The target is a GreA/GreB transcription elongation factor C-terminal domain-containing protein from candidate phyla bacteria: MEGKVFHITKEKMKELKKEYEELVVSERDKVVGVEAPKILESEDVNPEFISFQEDMEKLRSRIDELKDILENHQLIKKPPKEKQVFVDLGAKVKIDVAGKKDEFTIMGTLEANPNLGKISNESPVGRALLGHKIGDEVVVFSPHKKVYKIRDIKYEVG

The starting design is an 86-residue minibinder: GRPPTKFDKLKALIAETKARVEKYGEPDQELYLKQFREHLEHLIRKGEVTPEEARELREALEELERVFRESQRKQRAVDERIRSLQ

A model of the two together, with the target as the first chain:
């Protein structure tokens, strides 16, 4: 629970910061605006107020999630040139697997998107490739055995 | 037991609100304070609470206000840290 670190790009951090700021304003506007229903209607708890509370809880849940990410993040940065021969966060990795060439970028989980070639550093493939260098062959079982041969590593994120 | 009185119901709502503010730290408490104070004044005008019950509810509302101010202070501190991100 505590101690989780979110590895994100600077672009993602700015996106999340903007979302946080917008949601905090939205929360305030709903509370002080005309949208807030009365708590009590004819001396009983107002059903509209109960529904309002549920909606506000969803909003607050997202705000809390953003606070956690933004206060517990590390920016993905390009490693020094001498370390760019190894797979690390932000690496664009060209591989051979099952006789086919492929490529993807190792990202934090919040920015993983397989359709865009971005895999999580926490995925089986991502974890297995971290720390390896050009020329390495890495065996991954997920659940079938696949051998990933690392052909190239470039750093464009950071 | 007996059904809750109007004093019991308002007291419980104030306590539930205080617990939510302490747990979540959200700045929606101005609405609650205003409405709770208005409802207390309504109950007093109607003779639905005794003078001792009214004092107890006012004290509960003062405590809720202190909790609300603490929540706002904590929220501003977090907001400042987030705004400073580059």
């Amino acid at each position: 629970m505590e101690g989780k670190v979110f590895h994100i790009t600077k672009e993602k951090m700015k996106e999340l910061k903007k979302e946080y700021e917008e949601l905090v304003v939205s929360e305030r506007d709903k509370v002080v605006g005309v949208e807030a229903p009365k708590i009590l209607e004819s001396e009983d708890v107002n059903p509209e107020f109960i529904s309002f509370q549920e909606d506000m809880e969803k909003l607050r849940s997202r705000i809390d999630e953003l606070k956690d990410i933004l206060e517990n993040h590390q920016l993905i940065k390009k490693p020094p040139k001498e370390k760019q021969v190894f797979v690390d966060l932000g690496a664009k990795v060209k591989i051979d697997v099952a006789g086919k060439k492929d490529e993807f970028t190792i990202m934090g989980t919040l920015e993983a998107n397989p359709n865009l070639g971005k895999i999580s550093n926490e995925s089986p493939v991502g974890r297995a490739l971290l720390g390896h260098k050009i020329g390495d062959e890495v065996v991954v079982f997920s659940p079938h055995k696949k051998v990933y041969k690392i052909r190239d590593i470039k750093y464009e994120v950071g | 037991g007996r059904p809750p009185t109007k004093f019991d119901k308002l007291k419980a709502l104030i306590a539930e609100t205080k617990a939510r503010v302490e747990k979540y730290g959200e700045p929606d408490q101005e609405l609650y304070l205003k409405q709770f104070r208005e409802h207390l004044e309504h109950l007093i005008r109607k003779g639905e609470v005794t003078p001792e019950e009214a004092r107890e509810l006012r004290e509960a509302l003062e405590e809720l206000e202190r909790v609300f101010r603490e929540s706002q202070r904590k929220q501003r501190a977090v907001d400042e840290r987030i705004r400073s991100l580059q």

The site spans the target's helices and a loop running from Ala36 to Val45. The binder's first two helices meet that loop, while its third helix and tail lie against the target's Met13, Lys17, Tyr20, Lys67, Leu70 and Glu71. All structures and binding effects here are model predictions, and experiments might show something different.

Each step makes replacements in the binder and is compared with the current lead, initially the starting design.

## Step 1: Pro27 and Arg83

Arginine goes in place of Pro27, which rests on the target's Glu27, and tyrosine in place of Arg83, which has a backbone hydrogen bond with the target's Lys17. The predicted effect on binding is a large reduction. No reliable pose emerges, and either replacement could be responsible.

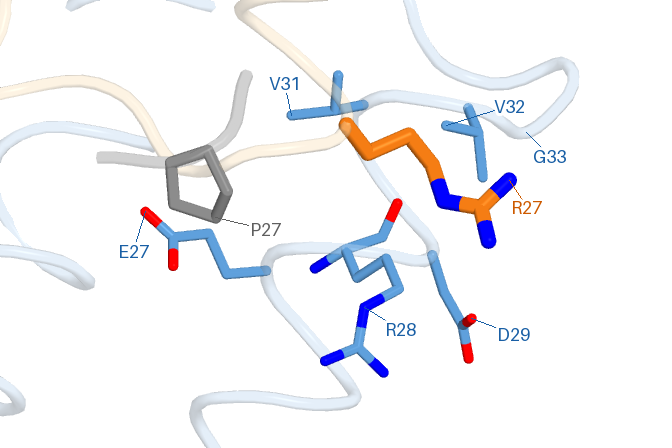
Arginine in place of Pro27, overlaid on the earlier pose near the target's Glu27, Arg28 and Val31, with the old side chain gray, the new one orange and target residues blue. In every panel, a dashed line is a polar contact in that particular model; the discussion ignores those that don't recur across predictions.

## Step 2: Gln35

Consider valine in place of Gln35, which lies against the target's Ile39 and hydrogen-bonds to its backbone. Predicted affinity is lowered, and the binder's placement becomes uncertain. Valine's side chain cannot make that bond, which the starting design may depend on.

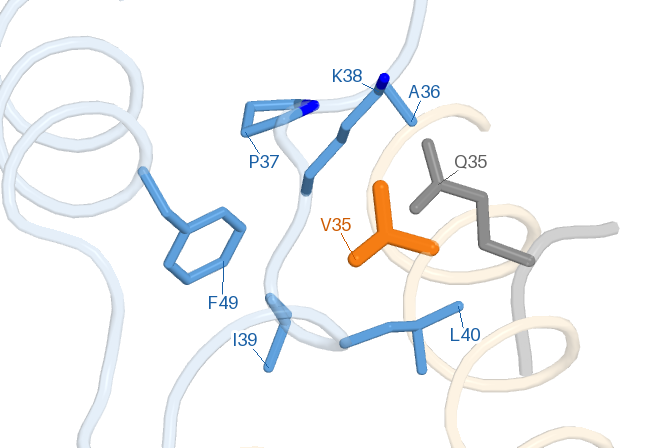
Valine in place of Gln35, near the target's Pro37, Lys38 and Ile39.

## Step 3: Gln35

Methionine in place of Gln35, the same partner of the target's Ile39, yields a looser binder in the model. Again the pose is unresolved. Methionine has glutamine's reach but lacks its amide, so length alone seems insufficient in this design.

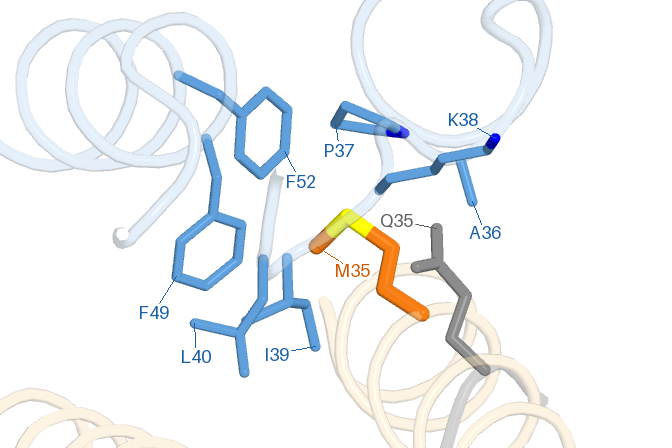
Methionine in place of Gln35, near the target's Ile39, Phe49 and Phe52.

## Step 4: His42

This step puts tyrosine in place of His42, which only grazes the target's Glu43. The model suggests that affinity stays about where it was. Tyrosine lies against that glutamate and hydrogen-bonds to it, but such a bond may gain little over bonding to water. The replacement is not kept.

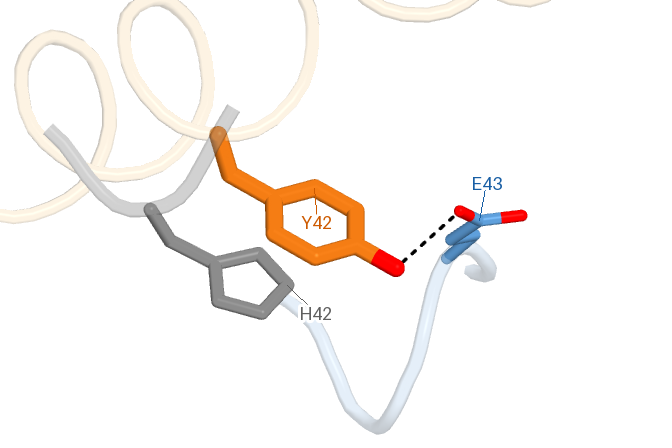
Tyrosine in place of His42, beside the target's Glu43.

## Step 5: Gln35

With tryptophan in place of Gln35, the binder gives up the amide that bonds to the target's Ile39 backbone. It is predicted to underperform the current lead and has no dependable pose. Small, flexible and bulky replacements all cost the starting design, suggesting that the lost bond matters more here than size.

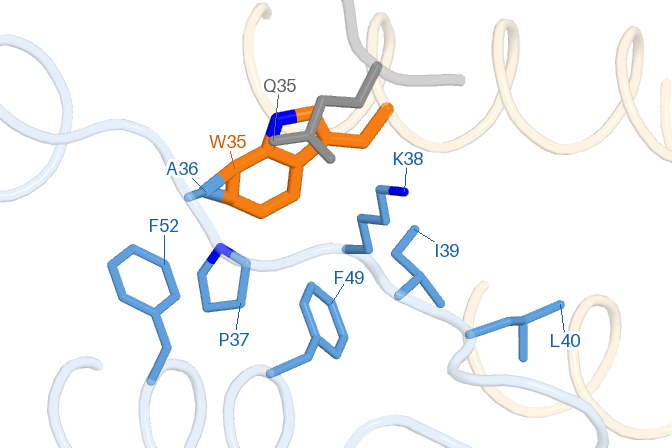
Tryptophan in place of Gln35, near the target's Ala36, Ile39 and Phe49.

## Step 6: Val78

Histidine goes in place of Val78, which sits against the target's Lys67 and Glu71. The computed effect on binding is a steep reduction, with no trustworthy pose. A larger, polar ring may fit poorly where valine meets the carbon stems of those charged side chains.

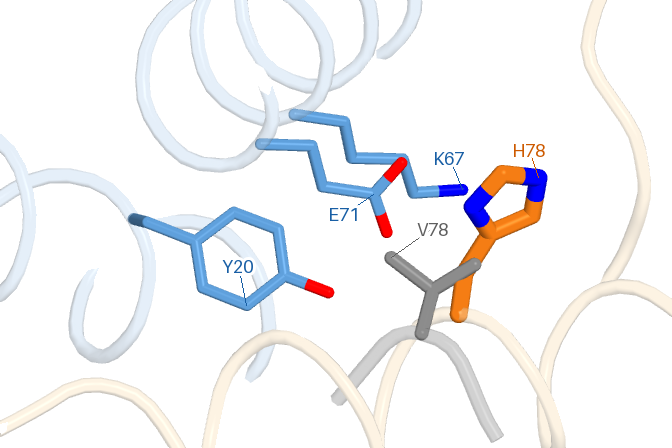
Histidine in place of Val78, near the target's Tyr20, Lys67 and Glu71.

## Step 7: Glu26 and Lys46

Consider serine in place of Glu26, which touches the target's Arg60, with arginine in place of Lys46, which has no lasting target contact. Predicted affinity is neither raised nor lowered. Serine loses the contact and arginine only brushes the target's Glu43. Gains elsewhere, including a salt bridge from the binder's Arg20 to the target's Glu57, may offset the losses. Neither replacement is kept.

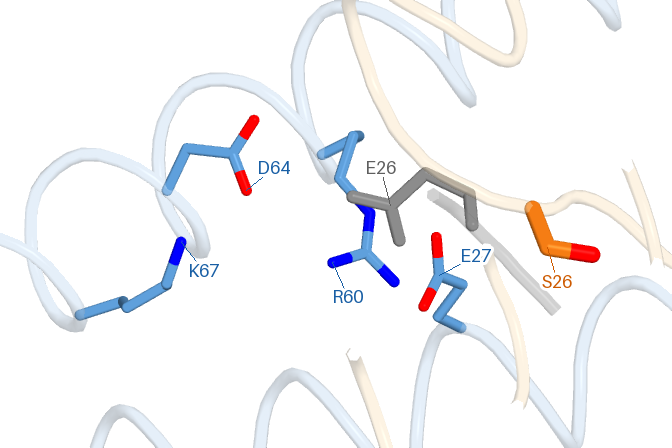
Serine in place of Glu26, near the target's Glu27 and Arg60.

## Step 8: Ile82

Leucine in place of Ile82, which nestles among the target's Tyr20, Lys67 and Leu70, yields a far looser binder in the prediction. The model cannot place it with confidence. These side chains are isomers, so this patch probably demands a particular shape as well as hydrophobicity.

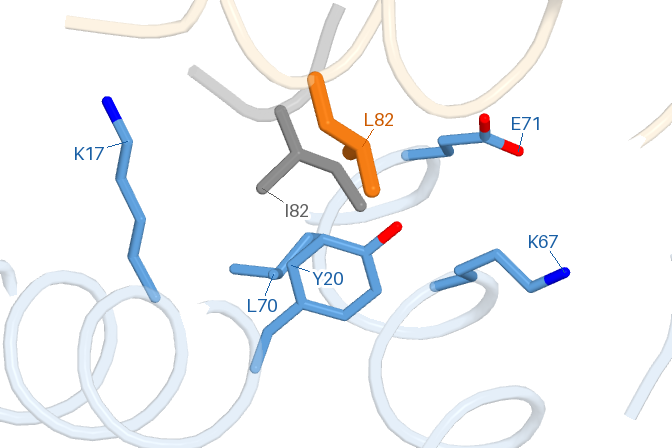
Leucine in place of Ile82, near the target's Tyr20, Lys67 and Leu70.

## Step 9: Leu31 and Gln75

Methionine goes in place of Leu31, which contacts the target's Ala36, and proline in place of Gln75, which hydrogen-bonds to the target's Lys67. The model suggests that affinity is essentially unchanged. Methionine barely reaches its partner, proline makes no steady contact, and the pose shifts, bringing the binder's Val78 onto the target's Glu27 and Arg28. A similar outcome can thus hide a different arrangement. The pair is set aside.

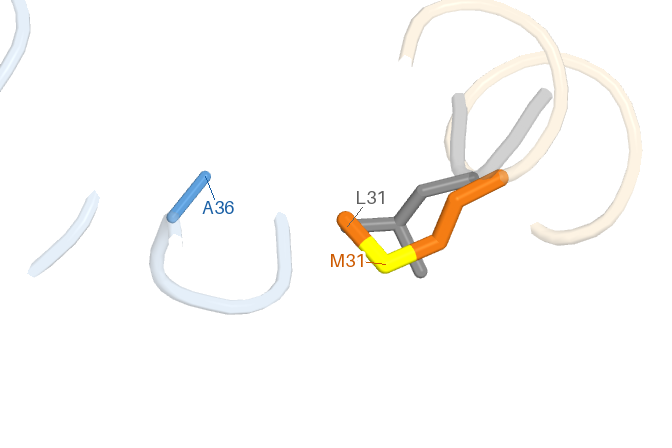
Methionine in place of Leu31, near the target's Ala36, with the old binder overlaid on the new pose.

## Step 10: Glu26 and Leu31

This binder has lysine in place of Glu26, which touches the target's Arg60, and lysine in place of Leu31, which touches the target's Ala36. It is predicted to underperform the current lead by a wide margin, and its pose is uncertain. Positive charge beside an arginine or against a nonpolar surface could be costly, but the two effects cannot be separated.

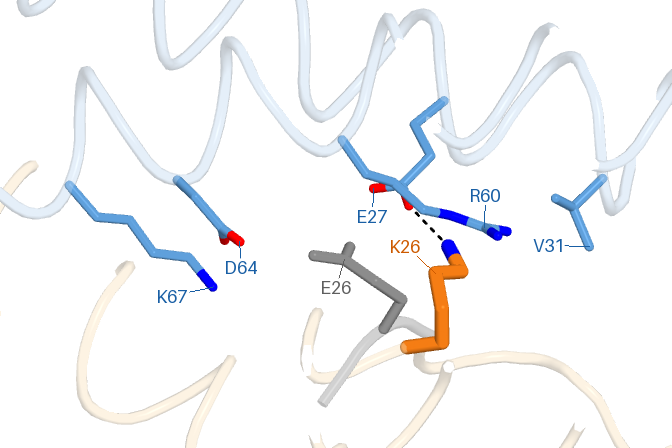
Lysine in place of Glu26, near the target's Glu27, Arg60 and Asp64.

## Step 11: Glu22

Glycine goes in place of Glu22, a first-helix residue with no steady target contact. The predicted effect on binding is an improvement, and this becomes the current lead. Glycine makes no contact either, but the binder's Arg20 pairs with the target's Glu57, and its Tyr24 and Gly25 reach the target's Asp64, while some packing elsewhere is lost. Glycine may let the neighboring loop settle differently. The salt bridge alone is a doubtful explanation, since it also appears in step 7.

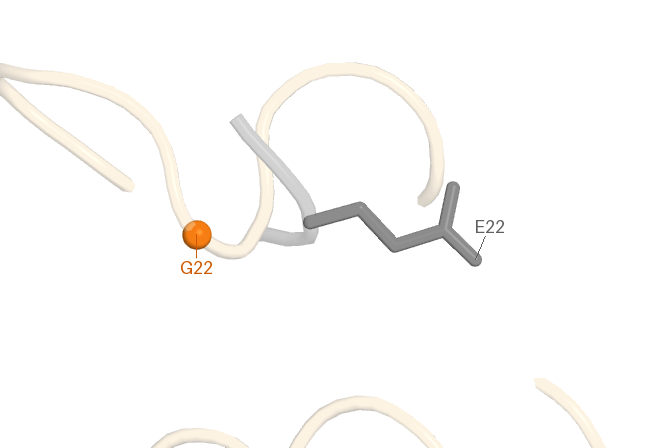
Glycine in place of Glu22, with the old binder overlaid on the new pose and no target residue close enough to draw.

## Step 12: Asp8 and Arg69

Consider glutamate in place of Asp8 and alanine in place of Arg69, neither of which holds a target contact. Predicted affinity is raised, and both join the current lead. The new residues also stay clear of the target. The binder's Leu13 regains the target's Val45 and its Pro27 settles on the target's Glu27 and Arg28, while the contacts with the target's Asp64 disappear. Both new residues favor helices and may steady the fold, though neither can be credited separately.

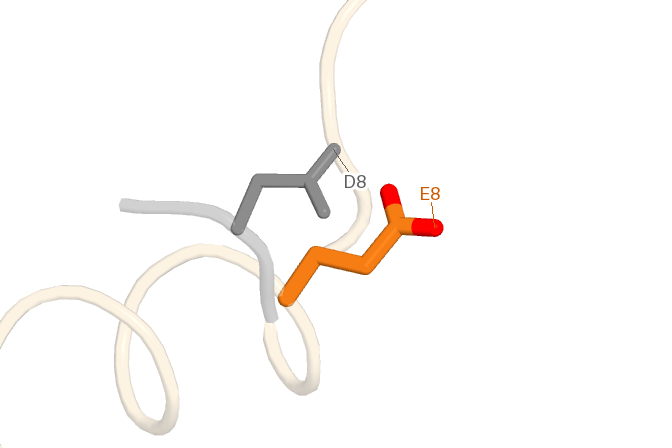
Glutamate in place of Asp8, with no target residue close enough to draw.

## Step 13: Pro27 and Gln86

Lysine goes in place of Pro27, now resting on the target's Glu27, Arg28 and Val31, and arginine in place of Gln86, which skims the target's Lys10 and Met13. Together they yield a much looser binder in the model. Lysine keeps the arginine and valine contacts but loses the glutamate, and the new arginine remains marginal. The binder's Leu31 also leaves the target's Val31 and Phe49. Proline may help position the second helix, although both tests of it include another replacement.

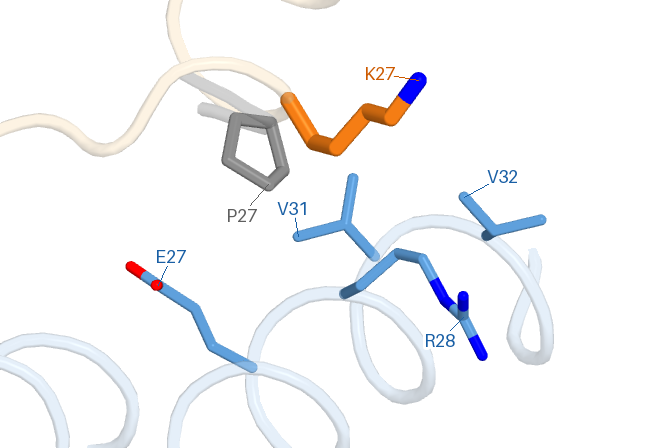
Lysine in place of Pro27, near the target's Glu27, Arg28 and Val31.

## Step 14: Tyr24

Phenylalanine goes in place of Tyr24, a loop residue lightly touching the target's Gln53 and Arg60. The model suggests that this leaves affinity lower than before. The ring moves onto the target's Asp64 and Glu65, and the binder's Pro27 loses its packing. Tyrosine's hydroxyl may help keep the loop suitably placed on this polar surface.

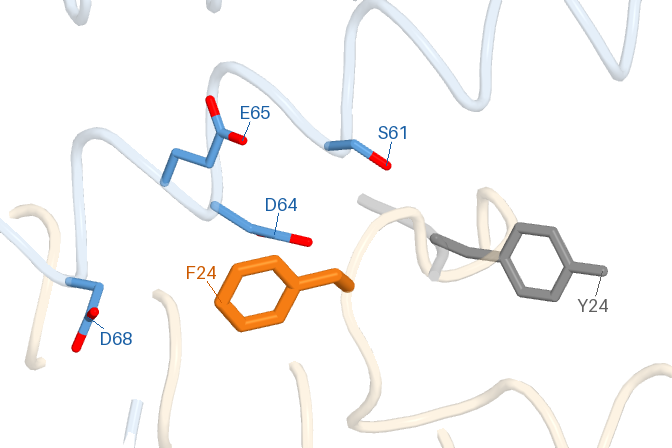
Phenylalanine in place of Tyr24, near the target's Asp64 and Glu65, with the old binder overlaid on the new pose.

## Step 15: Asp28

Next comes methionine in place of Asp28, whose negative charge sits close to the target's Glu27. This binder is predicted to outbind the current lead and takes over from it. Methionine packs against the target's Val31, Phe52 and Met56, and the binder's Tyr24 gains a hydrogen bond to the target's Gln53. Relieving repulsion while covering a hydrophobic patch probably outweighs the loss of salt bridges elsewhere.

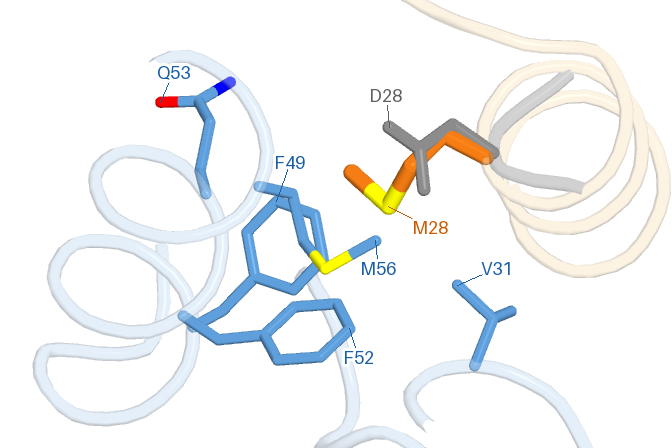
Methionine in place of Asp28, near the target's Val31, Phe52 and Met56.

## Step 16: Gln35

Isoleucine goes in place of Gln35, which now bonds to the backbone of the target's Pro37 and Ile39 and lies against its Lys38 and Ile39. The computed effect on binding is neutral. Isoleucine packs on the target's Ala36, Pro37 and Phe49, while the binder's Lys6, Lys9 and Leu13 lose contacts with the target loop. New packing may balance the lost bonds, and this lead may depend on them less than the starting design does. Glutamine stays.

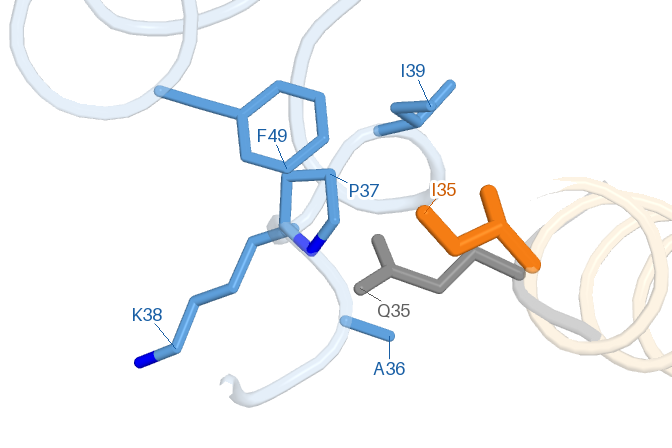
Isoleucine in place of Gln35, near the target's Ala36, Pro37 and Phe49.

## Step 17: Gln35

Consider phenylalanine in place of Gln35, removing the same bonds to the target's Pro37 and Ile39. Predicted affinity is neither raised nor lowered. The ring lies along the target's Val34 through Pro37 and against its Phe49. The binder's first helix gains packing on the target's Ile39 and Leu40, but its Lys9 loses the salt bridge to the target's Asp44. This looks like another even trade, and glutamine again stays.

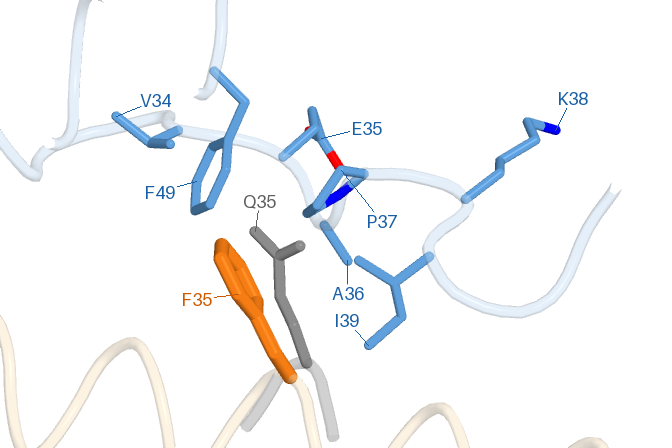
Phenylalanine in place of Gln35, near the target's Val34, Ala36, Pro37 and Phe49.

## Step 18: Gly25 and His39

Serine goes in place of Gly25, which grazes the target's Glu27 and Arg60, and alanine in place of His39, which rests on the target's Leu40. The pair yields a looser binder in the model. Serine hydrogen-bonds to the target's Glu27, but alanine scarcely reaches the leucine, and the binder's Lys23 and Tyr24 leave the target's Glu57. A stiffer loop or reduced packing could be responsible.

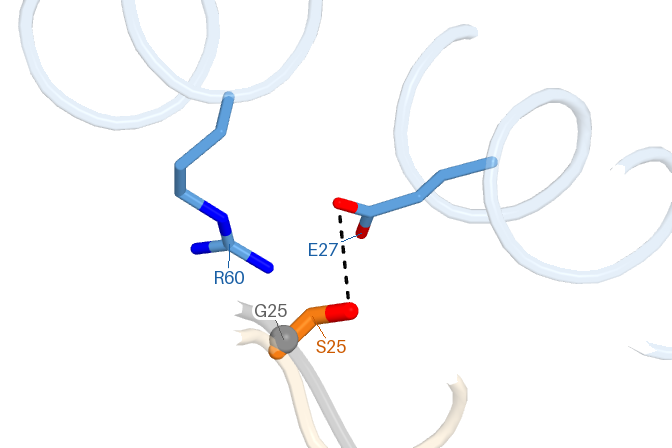
Serine in place of Gly25, near the target's Glu27 and Arg60.

## The resulting design and its site

The best design has glutamate in place of Asp8, glycine in place of Glu22, methionine in place of Asp28 and alanine in place of Arg69. It is predicted to bind far better than the start, with a confidently modelled interface.

Its sequence is: GRPPTKFEKLKALIAETKARVGKYGEPMQELYLKQFREHLEHLIRKGEVTPEEARELREALEELERVFAESQRKQRAVDERIRSLQ

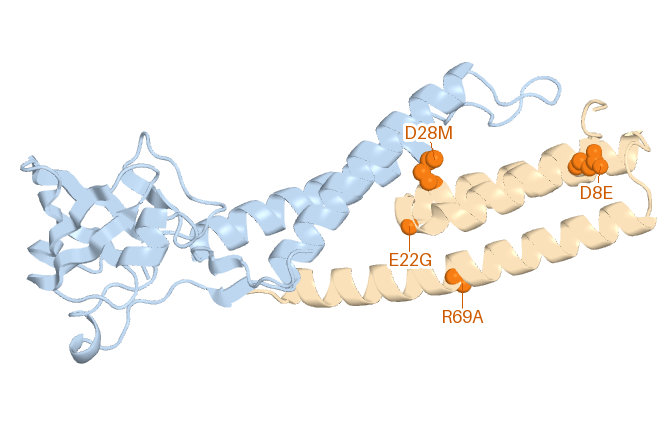
The whole final complex, with the target pale blue, the binder pale orange and side chains that differ from the start as orange spheres.

The predictions favor closely fitted nonpolar side chains on the target's helices. The binder's Met28 covers the target's Val31, Phe52 and Met56. Its Ile82 fits the target's Tyr20, Lys67 and Leu70, flanked by binder residues Val78 and Leu85. Even leucine is disfavored at position 82, as is histidine at 78.

At the target's loop, the binder's Leu13, Tyr32, Phe36 and His39 cover the target's Ile39, Leu40 and Val45. The binder's Gln35 supplies backbone hydrogen bonds, and hydrophobic substitutes at best break even. Salt bridges join the binder's Lys6, Lys9, Arg20, Glu26 and Arg81 to the target's Glu43, Asp44, Glu57, Arg28 and Glu71 respectively, though their individual worth is untested.

Around the binder's own loop, the predictions favor glycine at 22, tyrosine over phenylalanine at 24 and, less certainly, proline at 27. They favor avoiding an acid at binder position 28, close to the target's Glu27, and give no clear reward for merely adding a hydrogen bond to the target's Glu43.